# Designing a nanobody against Asp3, one replacement at a time

The target is the accessory Sec system protein Asp3 from Streptococcus, and the binder is a nanobody; residues in both are numbered sequentially along the chains shown.

Target sequence: MNNRIYWRQDSRSTYLYGTELEFRGDSVYFKNELMPSGNLIHSWYSRTNYQRDREQPQLPVLFRNKRYSLRLVADVMPEGTVYLQIDFYNRSDETIQTKILRSDEDHFTYPNGAFSYAIHLFNANVTELLFHHIDLSSL

Starting nanobody: QVQLQESGGGLVQPGGSLRLSCAASGSLSSFGTMGWYRQAPGKQRELVAAIDSDGGTLYADSVKGRFTISRDNAKNTVYLQMNSLKPEDTAVYYCTAYRSNERYRYWGQGTQVTVSS

Folding the sequences together gives this model.
């Protein structure tokens, strides 16, 4: 299974304060020289409440104990100044596991107790980002 | 609410070492990403190191090979071992814990690290 995850327009999930944000086809240009490091740039969720959130789930259904890879496809300035984190939630939306994803450790196993998950893109001193997609693949 | 308490800061000579500790208390579950940020005078707060629930780590390039983050989940405590300290490492070091359900980052009060001859 191979999925490309795109950044959809969603102001609730995007850090907008002081941000230059441009949607360029399937890609997103993000520029913010003043965003504090550690703040969340954007998130994608596998489960949403449509009536409350007005959006469909953005992430595919995953299977317990299966292995997957997650790869950010983006142009980042300065290089290496964003990272991905995946969080797994139980039926009560409590976090049961977190995983920081790096270039040399880009895979995860979907936990037994997970009911849903989210992917977070975090700032680690980025100035400019041209986001294309995230590749999510079964291993 | 989550409360974070740092300890271990101080004055050290260049080339020296310090070990920071941060204990989390309150309603924080044992799952979550914890880490260390620092802020030098006149600069923005920056990521130093982060650690996930399984022990996976991330470091700022400026500290790779010199700093080591670790976690004791039983004590809900995160540590930062800082070796080969440089004057540029002088800053207030803040412990942090991020909770994605709240989309909120909790911060400690900070501990001063000063590296000078």
């Amino acid at each position: 299974m191979n999925n490309r995850i795109y950044w959809r327009q969603d102001s609730r999930s995007t850090y907008l304060y002081g941000t230059e944000l441009e949607f360029r086809g399937d890609s997103v240009y993000f520029k913010n020289e003043l965003m504090p490091s550690g703040n969340l740039i954007h998130s994608w969720y596998s489960r949403t409440n449509y009536q409350r959130d007005r959006e469909q789930p953005q992430l595919p259904v995953l299977f317990r104990n299966k292995r997957y890879s997650l790869r950010l496809v983006a142009d980042v300035m300065p290089e290496g100044t964003v990272y991905l984190q995946i969080d797994f939630y139980n039926r009560s939306d409590e976090t049961i596991q977190t995983k920081i994803l790096r270039s040399d450790e880009d895979h995860f196993t979907y936990p037994n107790g997970a009911f849903s998950y989210a992917i977070h893109l975090f700032n680690a001193n980025v100035t400019e980002l041209l986001f294309h997609h995230i590749d999510l693949s079964s291993l | 609410q989550v409360q974070l308490q740092e300890s271990g800061g101080g004055l050290v000579q260049p080339g020296g070492s310090l070990r920071l500790s941060c204990a989390a208390s309150g309603s924080l579950s044992s799952f979550g990403t914890m880490g260390w940020y620092r802020q030098a005078p006149g600069k923005q707060r920056e990521l130093v190191a982060a650690i996930d629930s399984d022990g996976g780590t991330l470091y700022a390039d400026s500290v790779k090979g010199r700093f080591t983050i670790s976690r004791d989940n039983a004590k809900n405590t995160v540590y930062l071992q800082m070796n080969s300290l440089k004057p540029e490492d002088t800053a207030v070091y803040y412990c942090t814990a991020y909770r994605s359900n709240e989309r909120y980052r909790y911060w400690g009060q900070g501990t001063q690290v000063t590296v000078s001859s």

No laboratory measurement stands behind what follows: the structures and the effects on binding are all computational predictions.

## S100K

S100 sits in CDR3, the longest of the nanobody's three binding loops. In the starting design, its small hydroxyl side chain hydrogen-bonds to the target's D87 and Y89 and also rests against H120. The replacement is lysine, which is much longer and positively charged.

This design falls far behind the parent in the prediction, so S100 stays. The model gives no reliable placement for K100, so its new contacts can't be read. A positive charge might seem welcome near D87, but a likely problem is size: a long chain has to fit where a very small one sat.

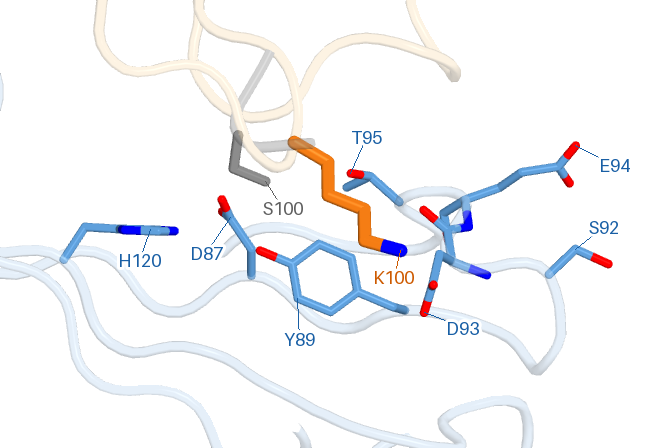
Close-up of S100K, with the old side chain in gray, the new one in orange and the target's D87, Y89, S92, D93, E94, T95 and H120 in blue. In every panel, a dashed line is a polar contact in that particular model; some don't hold up in repeat predictions, and the text doesn't count them.

## S53T and R103L

Two replacements arrive together. S53, in CDR2, lies against the target's Q97 and hydrogen-bonds with the backbone of T98, while its own backbone also bonds to T98. Threonine keeps the hydroxyl and adds a methyl group. R103, in CDR3, is only loosely in contact with R12, S13, L40 and Y45 of the target; leucine swaps its charge for a greasy side chain.

The pair is predicted to improve binding, and both replacements are carried forward. T53 keeps the hydrogen bonds to T98 and now rests against that residue too, perhaps helped by the extra methyl. L103 makes only light contact with L40, Y45 and H120. S100 loses its contacts with Y89 and H120, so the gain comes despite some losses. The two changes were not separated here, so neither can claim the credit.

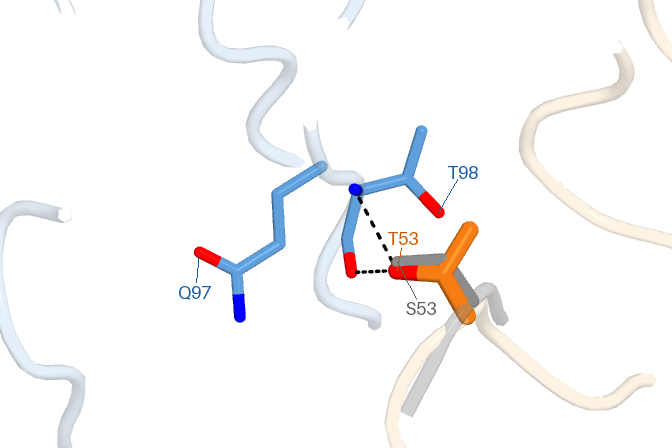
Close-up of S53T beside the target's Q97 and T98.

## L58I

L58, at the end of CDR2, lies against the target's Y83, I100 and R102. Isoleucine is just as greasy and has the same number of atoms, but it branches closer to the backbone.

The replacement is predicted to be strongly damaging, and the parent keeps L58. I58 still touches Y83 and I100 but no longer R102, and the binder's T33 loses its contact with I100. S100 and N101 gain contacts with Y89, which evidently do not compensate. Since greasiness barely changes, the shape of the side chain is the likelier issue.

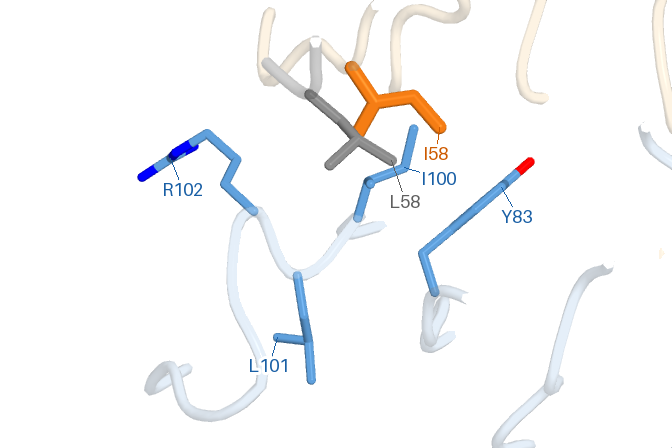
Close-up of L58I beside the target's Y83, I100, L101 and R102.

## D52T

D52, also in CDR2, hydrogen-bonds to the backbone of the target's I100 and lies against T98, K99 and I100. Threonine can still form hydrogen bonds, but it has no charge.

Affinity is expected to drop sharply, and D52 remains. The model cannot place T52 with any certainty, so there are no new contacts to interpret. One reasonable inference is that the negative charge of aspartate suits the positively charged K99 beside it, and threonine cannot supply that.

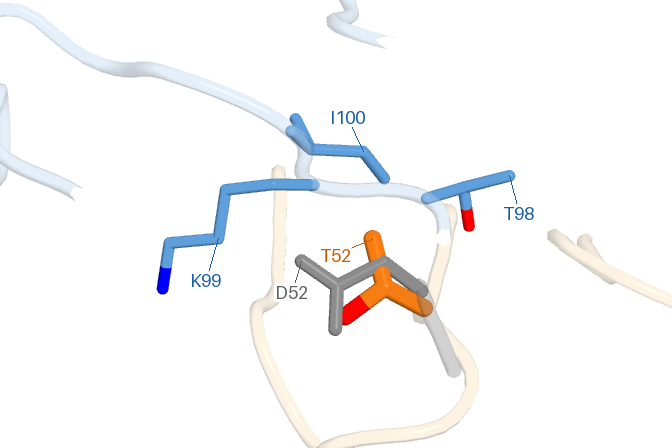
Close-up of D52T, laid onto the earlier design's pose, beside the target's T98, K99 and I100.

## R105F

R105, near the end of CDR3, hydrogen-bonds to the backbone of the target's G38 and rests against that glycine. Phenylalanine replaces a charged, flexible side chain with a flat aromatic one.

The design comes out behind the parent, by a clear but not extreme margin. F105 leaves G38 and settles on F122. Around it, Y98 gains a hydrogen bond to D87, while S100 gives up its own bond to D87 and forms one to T95. The likely cost is the polar link to G38, which phenylalanine's side chain cannot make.

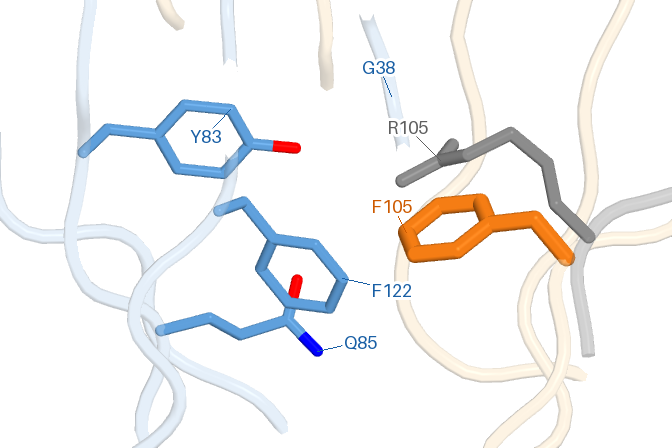
Close-up of R105F beside the target's G38, Y83, Q85 and F122.

## T33P and D52P

Here two positions become proline. T33, in CDR1, hydrogen-bonds to the target's Q85 and touches I100. D52 has the contacts described above, with T98, K99 and I100.

The pair is predicted to be severely damaging, and the parent is unchanged. Neither proline can be positioned with confidence. Proline's side chain is neither polar nor charged, so it can replace neither the threonine's hydrogen bond nor the aspartate's charge. How much each replacement contributes remains open, although D52 has already proved sensitive on its own.

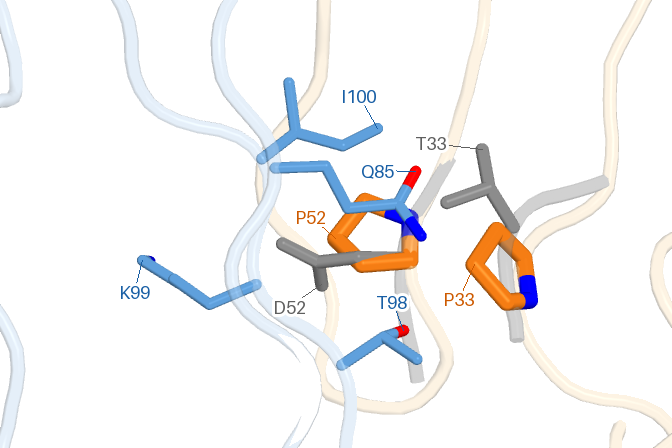
Close-up of T33P and D52P, laid onto the earlier design's pose, beside the target's Q85, T98, K99 and I100.

## Y98W

Y98, in CDR3, lies against the target's F122. Tryptophan is also aromatic, but larger, and it can still form a hydrogen bond through its ring.

This replacement is predicted to be advantageous, and W98 joins T53 and L103 in the parent. W98 keeps F122, reaches H120 as well, and hydrogen-bonds to D87. Nearby, S100 regains contact with Y89. With only one residue changed, the gain can be tied to this position, and the broader aromatic surface is a plausible reason.

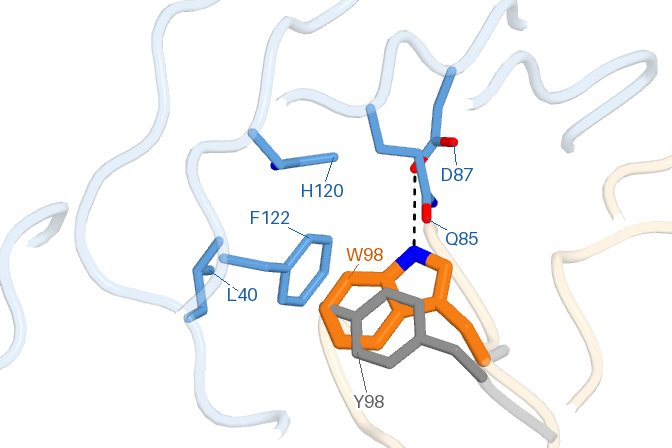
Close-up of Y98W beside the target's L40, Q85, D87, H120 and F122.

## G32V and D52S

G32, in CDR1, has no side chain and only grazes the target's T98; valine adds a branched, greasy group. At D52, serine is small and polar but uncharged.

Together they are predicted to impair binding heavily, and neither is kept. The model settles on no dependable position for either new residue. Serine, like threonine and proline before it, lacks the negative charge next to K99, which fits the earlier inference. Whether V32 adds to the harm cannot be told from this pair.

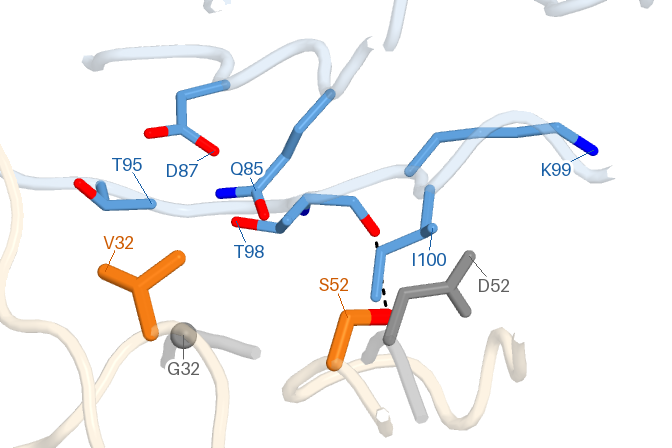
Close-up of G32V and D52S beside the target's Q85, D87, T95, T98, K99 and I100.

## T53N

T53 now lies against the target's Q97 and T98 and hydrogen-bonds to the backbone of T98. Asparagine is also polar, but it carries an amide in place of the hydroxyl and methyl.

The design lands far behind its parent, so T53 stays. Yet N53 keeps every one of those contacts, and its backbone gains a hydrogen bond to T98, as does the backbone of G32. The one listed loss is at a distance: W98 no longer bonds to D87. The contacts at position 53 do not explain so large a drop.

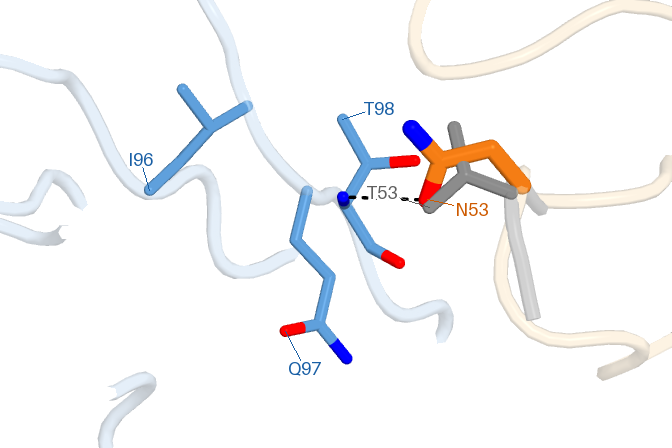
Close-up of T53N beside the target's I96, Q97 and T98.

## G56Y and N101Q

G56, in CDR2, makes only slight contact with the target's I100, and tyrosine gives it a large aromatic side chain. N101, in CDR3, lightly touches Y89, D93 and T95; glutamine keeps the amide on a longer chain.

The pair is predicted to reduce affinity, though less drastically than many changes so far. Y56 makes a striking set of new contacts, lying against K99, I100 and R102 and hydrogen-bonding to R102 and D106. Q101 trades Y89 for E94, and T53 loses its contact with Q97 and T98. New contacts at one spot may have disturbed others, but the two replacements cannot be judged separately.

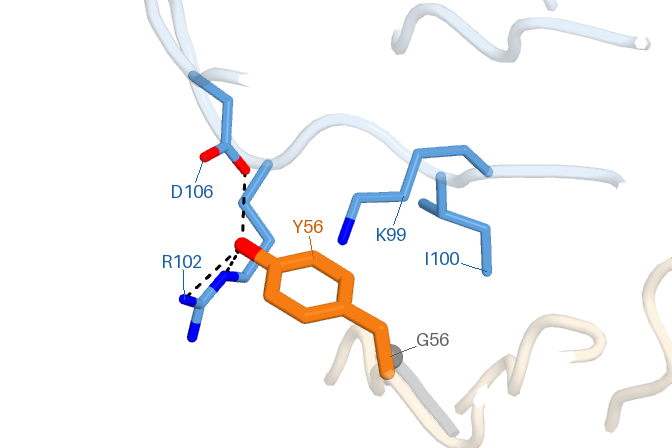
Close-up of G56Y beside the target's K99, I100, R102 and D106.

## L58I and S100K

Both replacements have appeared before, each alone and each with a heavy predicted loss. Now they are combined in a parent that has W98. There, L58 touches the target's Y83, I100 and R102, while S100 hydrogen-bonds to D87 and rests against D87, Y89 and T95.

The combination is again predicted to be badly damaging. No trustworthy placement emerges for I58 or K100. The improved parent does not rescue them, which agrees with the idea that position 58 is sensitive to shape and position 100 to size.

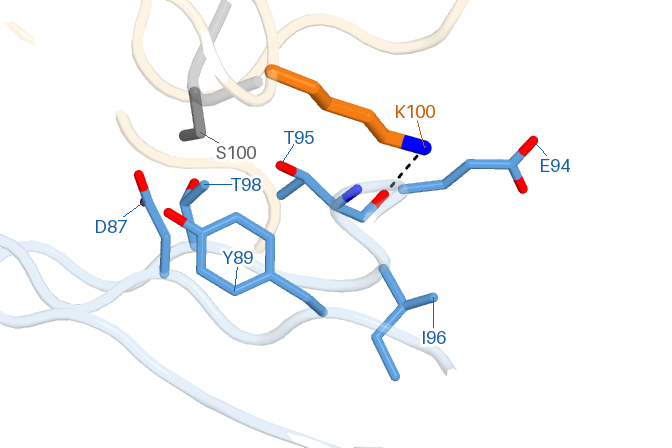
Close-up of S100K beside the target's D87, Y89, E94, T95, I96 and T98.

## L58E and L103E

Two leucines become glutamate, a negatively charged residue. L58 lies against the target's Y83, I100 and R102; L103 has only light contact with Y45 and H120.

Predicted binding suffers greatly, and both leucines remain. E58 keeps I100 and R102 but loses Y83. E103, by contrast, gains a hydrogen bond to Y45 and sits closely against Y45 and H120. T53 also loses its contact with T98. A charged group is probably a poor match for the greasy surface of I100, though the pair does not show how the damage divides.

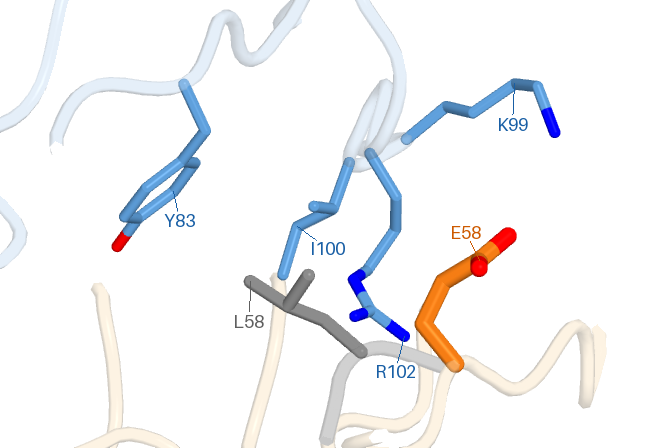
Close-up of L58E beside the target's Y83, K99, I100 and R102.

## L103R

L103 is replaced on its own, by the arginine that the starting design had here. The leucine does little more than brush the target's Y45 and H120.

The change is expected to enhance affinity, and R103 is carried forward with T53 and W98. R103 hydrogen-bonds to Y45 and to the backbone of S13. N101 gains hydrogen bonds to T95 and the backbone of D93, while T53 exchanges its packing on T98 for a bond between the two backbones. Arginine's long, polar side chain can form bonds that leucine's cannot. The result also suggests that R103L was not what helped the earlier pair, although the parent has changed since then.

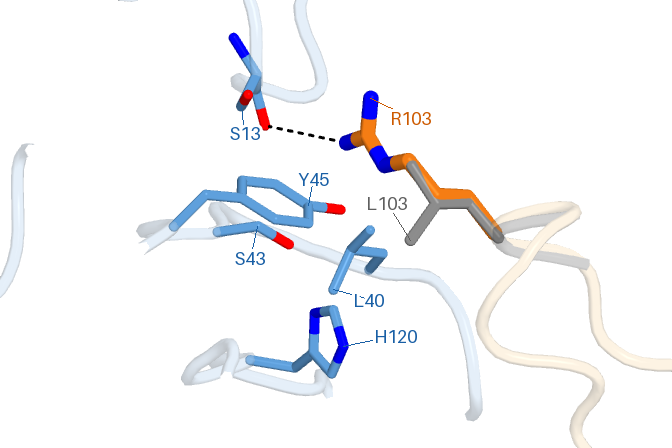
Close-up of L103R beside the target's S13, L40, S43, Y45 and H120.

## W98N

W98 hydrogen-bonds to the target's D87 and lies against H120 and F122. Asparagine is polar, much smaller and not aromatic.

The prediction puts this design far behind. N98 has only faint contact with Q85 and F122. The disturbance spreads, as T33 loses its backbone bond to T98 and its contact with I100, and the framework residue R45 exchanges one hydrogen bond for another. The loss of the aromatic surface against H120 and F122 is the simplest explanation.

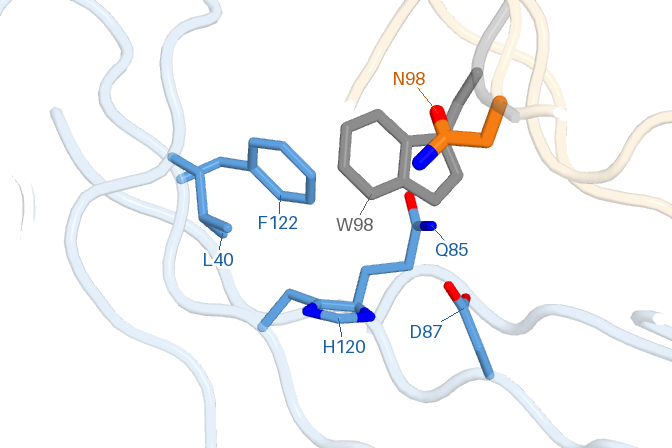
Close-up of W98N beside the target's L40, Q85, D87, H120 and F122.

## W98L and R103L

Leucine now takes both positions. W98 has the contacts just described, and R103 hydrogen-bonds to the target's Y45 and the backbone of S13.

Affinity is predicted to fall steeply. L98 still touches F122 but loses H120 and the bond to D87. L103 lies against L40 and H120, without either of the arginine's hydrogen bonds. R45 also loses its bonds to S37 and N125. Leucine is greasy but not aromatic, so greasiness alone does not seem to replace tryptophan, although R103L may share the blame.

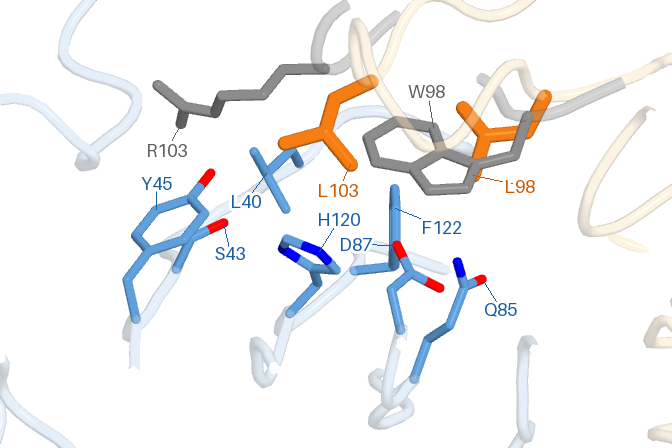
Close-up of W98L and R103L beside the target's L40, S43, Y45, Q85, D87, H120 and F122.

## W98Q and R105Q

Glutamine replaces W98 and also R105, which in this parent hydrogen-bonds to the target's Y83 and the backbone of G38. Glutamine is polar but uncharged.

This design, too, is predicted to bind much more weakly. Q98 retains a hydrogen bond to D87 and adds one to Q85, but leaves H120 and F122. Q105 keeps the bond to G38 and loses the one to Y83. The bond to D87 is evidently not enough to save the design; the missing aromatic contact probably matters more, with R105Q as a possible contributor.

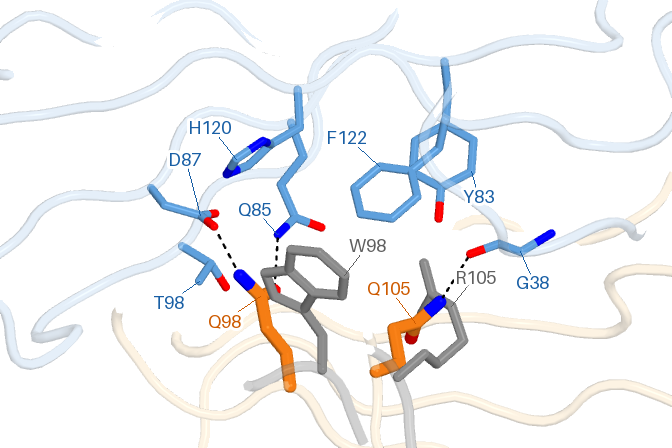
Close-up of W98Q and R105Q beside the target's G38, Y83, Q85, D87, T98, H120 and F122.

## D52Q and L58V

D52 still bonds to the backbone of the target's I100 beside K99, and L58 still covers Y83, I100 and R102. Glutamine is longer than aspartate and uncharged; valine is greasy but smaller than leucine.

The pair is predicted to be highly damaging, and the model finds no settled position for either residue. Glutamine lacks the negative charge, and valine offers less surface than leucine. Their shares of the loss cannot be separated.

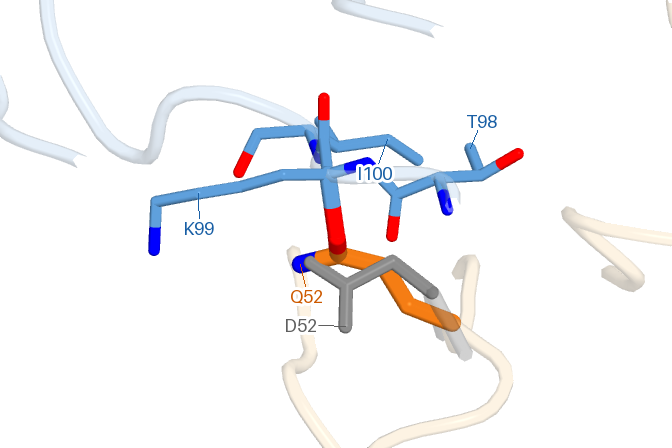
Close-up of D52Q beside the target's T98, K99 and I100.

## D52R and L58I

The same two positions change again. Arginine reverses the charge at 52, and isoleucine returns at 58.

The design drops far behind the parent in the prediction, and once more neither new residue can be placed reliably. Arginine would bring a positive charge close to the positive K99, where repulsion is likely. L58I was already harmful alone, so the loss probably isn't due to D52R only.

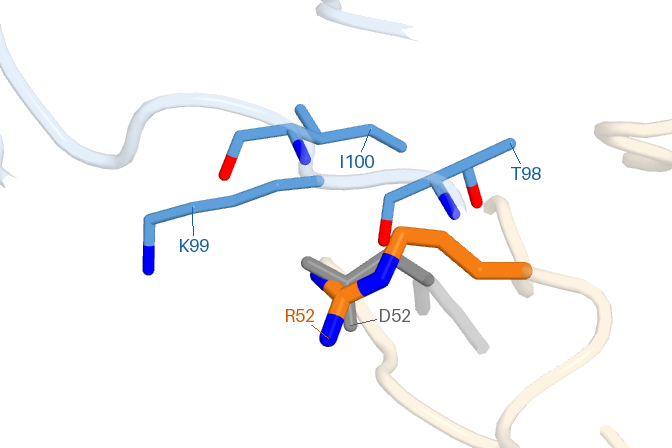
Close-up of D52R beside the target's T98, K99 and I100.

## The best design

The best design is therefore the parent with T53, W98 and R103. As R103 was there at the outset, it differs from the starting nanobody only by S53T and Y98W, and it is predicted to bind far better.

Final nanobody: QVQLQESGGGLVQPGGSLRLSCAASGSLSSFGTMGWYRQAPGKQRELVAAIDTDGGTLYADSVKGRFTISRDNAKNTVYLQMNSLKPEDTAVYYCTAWRSNERYRYWGQGTQVTVSS

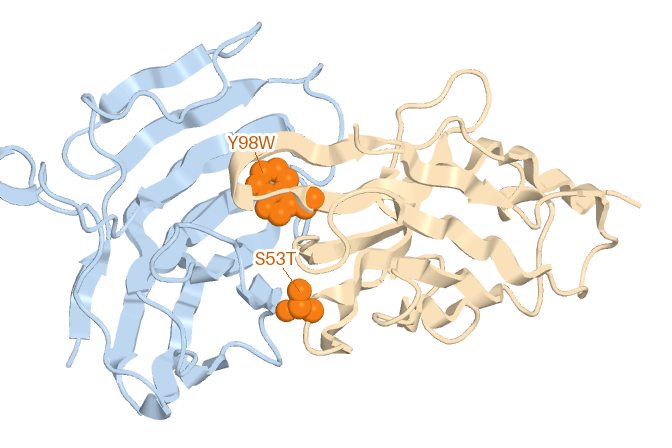
The whole final complex, with the target in pale blue, the nanobody in pale orange and the side chains of S53T and Y98W as orange spheres.

## What this target wants from a binder

The predictions favor a large aromatic side chain at position 98, against the target's H120 and F122. Tryptophan comes out ahead of tyrosine, while asparagine, and leucine and glutamine in paired designs, fall far behind. A hydrogen bond to D87 does not make up for the lost ring.

In CDR2, the predictions favor a negatively charged aspartate at position 52, next to K99. Every replacement tried lacks that charge and does badly, though only threonine was tested alone. Position 58 favors leucine against Y83, I100 and R102; even isoleucine costs a great deal. Position 53 favors threonine over asparagine, for reasons the contacts leave unclear, and its advantage over serine was seen only alongside another change.

In the rest of CDR3, position 100 favors a small polar residue near D87 and Y89, and lysine is best avoided. Position 103 favors arginine over leucine, with hydrogen bonds to Y45 and S13. Position 105 favors arginine over phenylalanine, with its polar link to G38; glutamine there was tested only with a harmful partner.

T33 and N101 also hydrogen-bond to the target, but they changed only in pairs, so their own importance is uncertain. The wider caution comes from G56Y with N101Q: new contacts are not a gain in themselves if they come at the expense of those already working.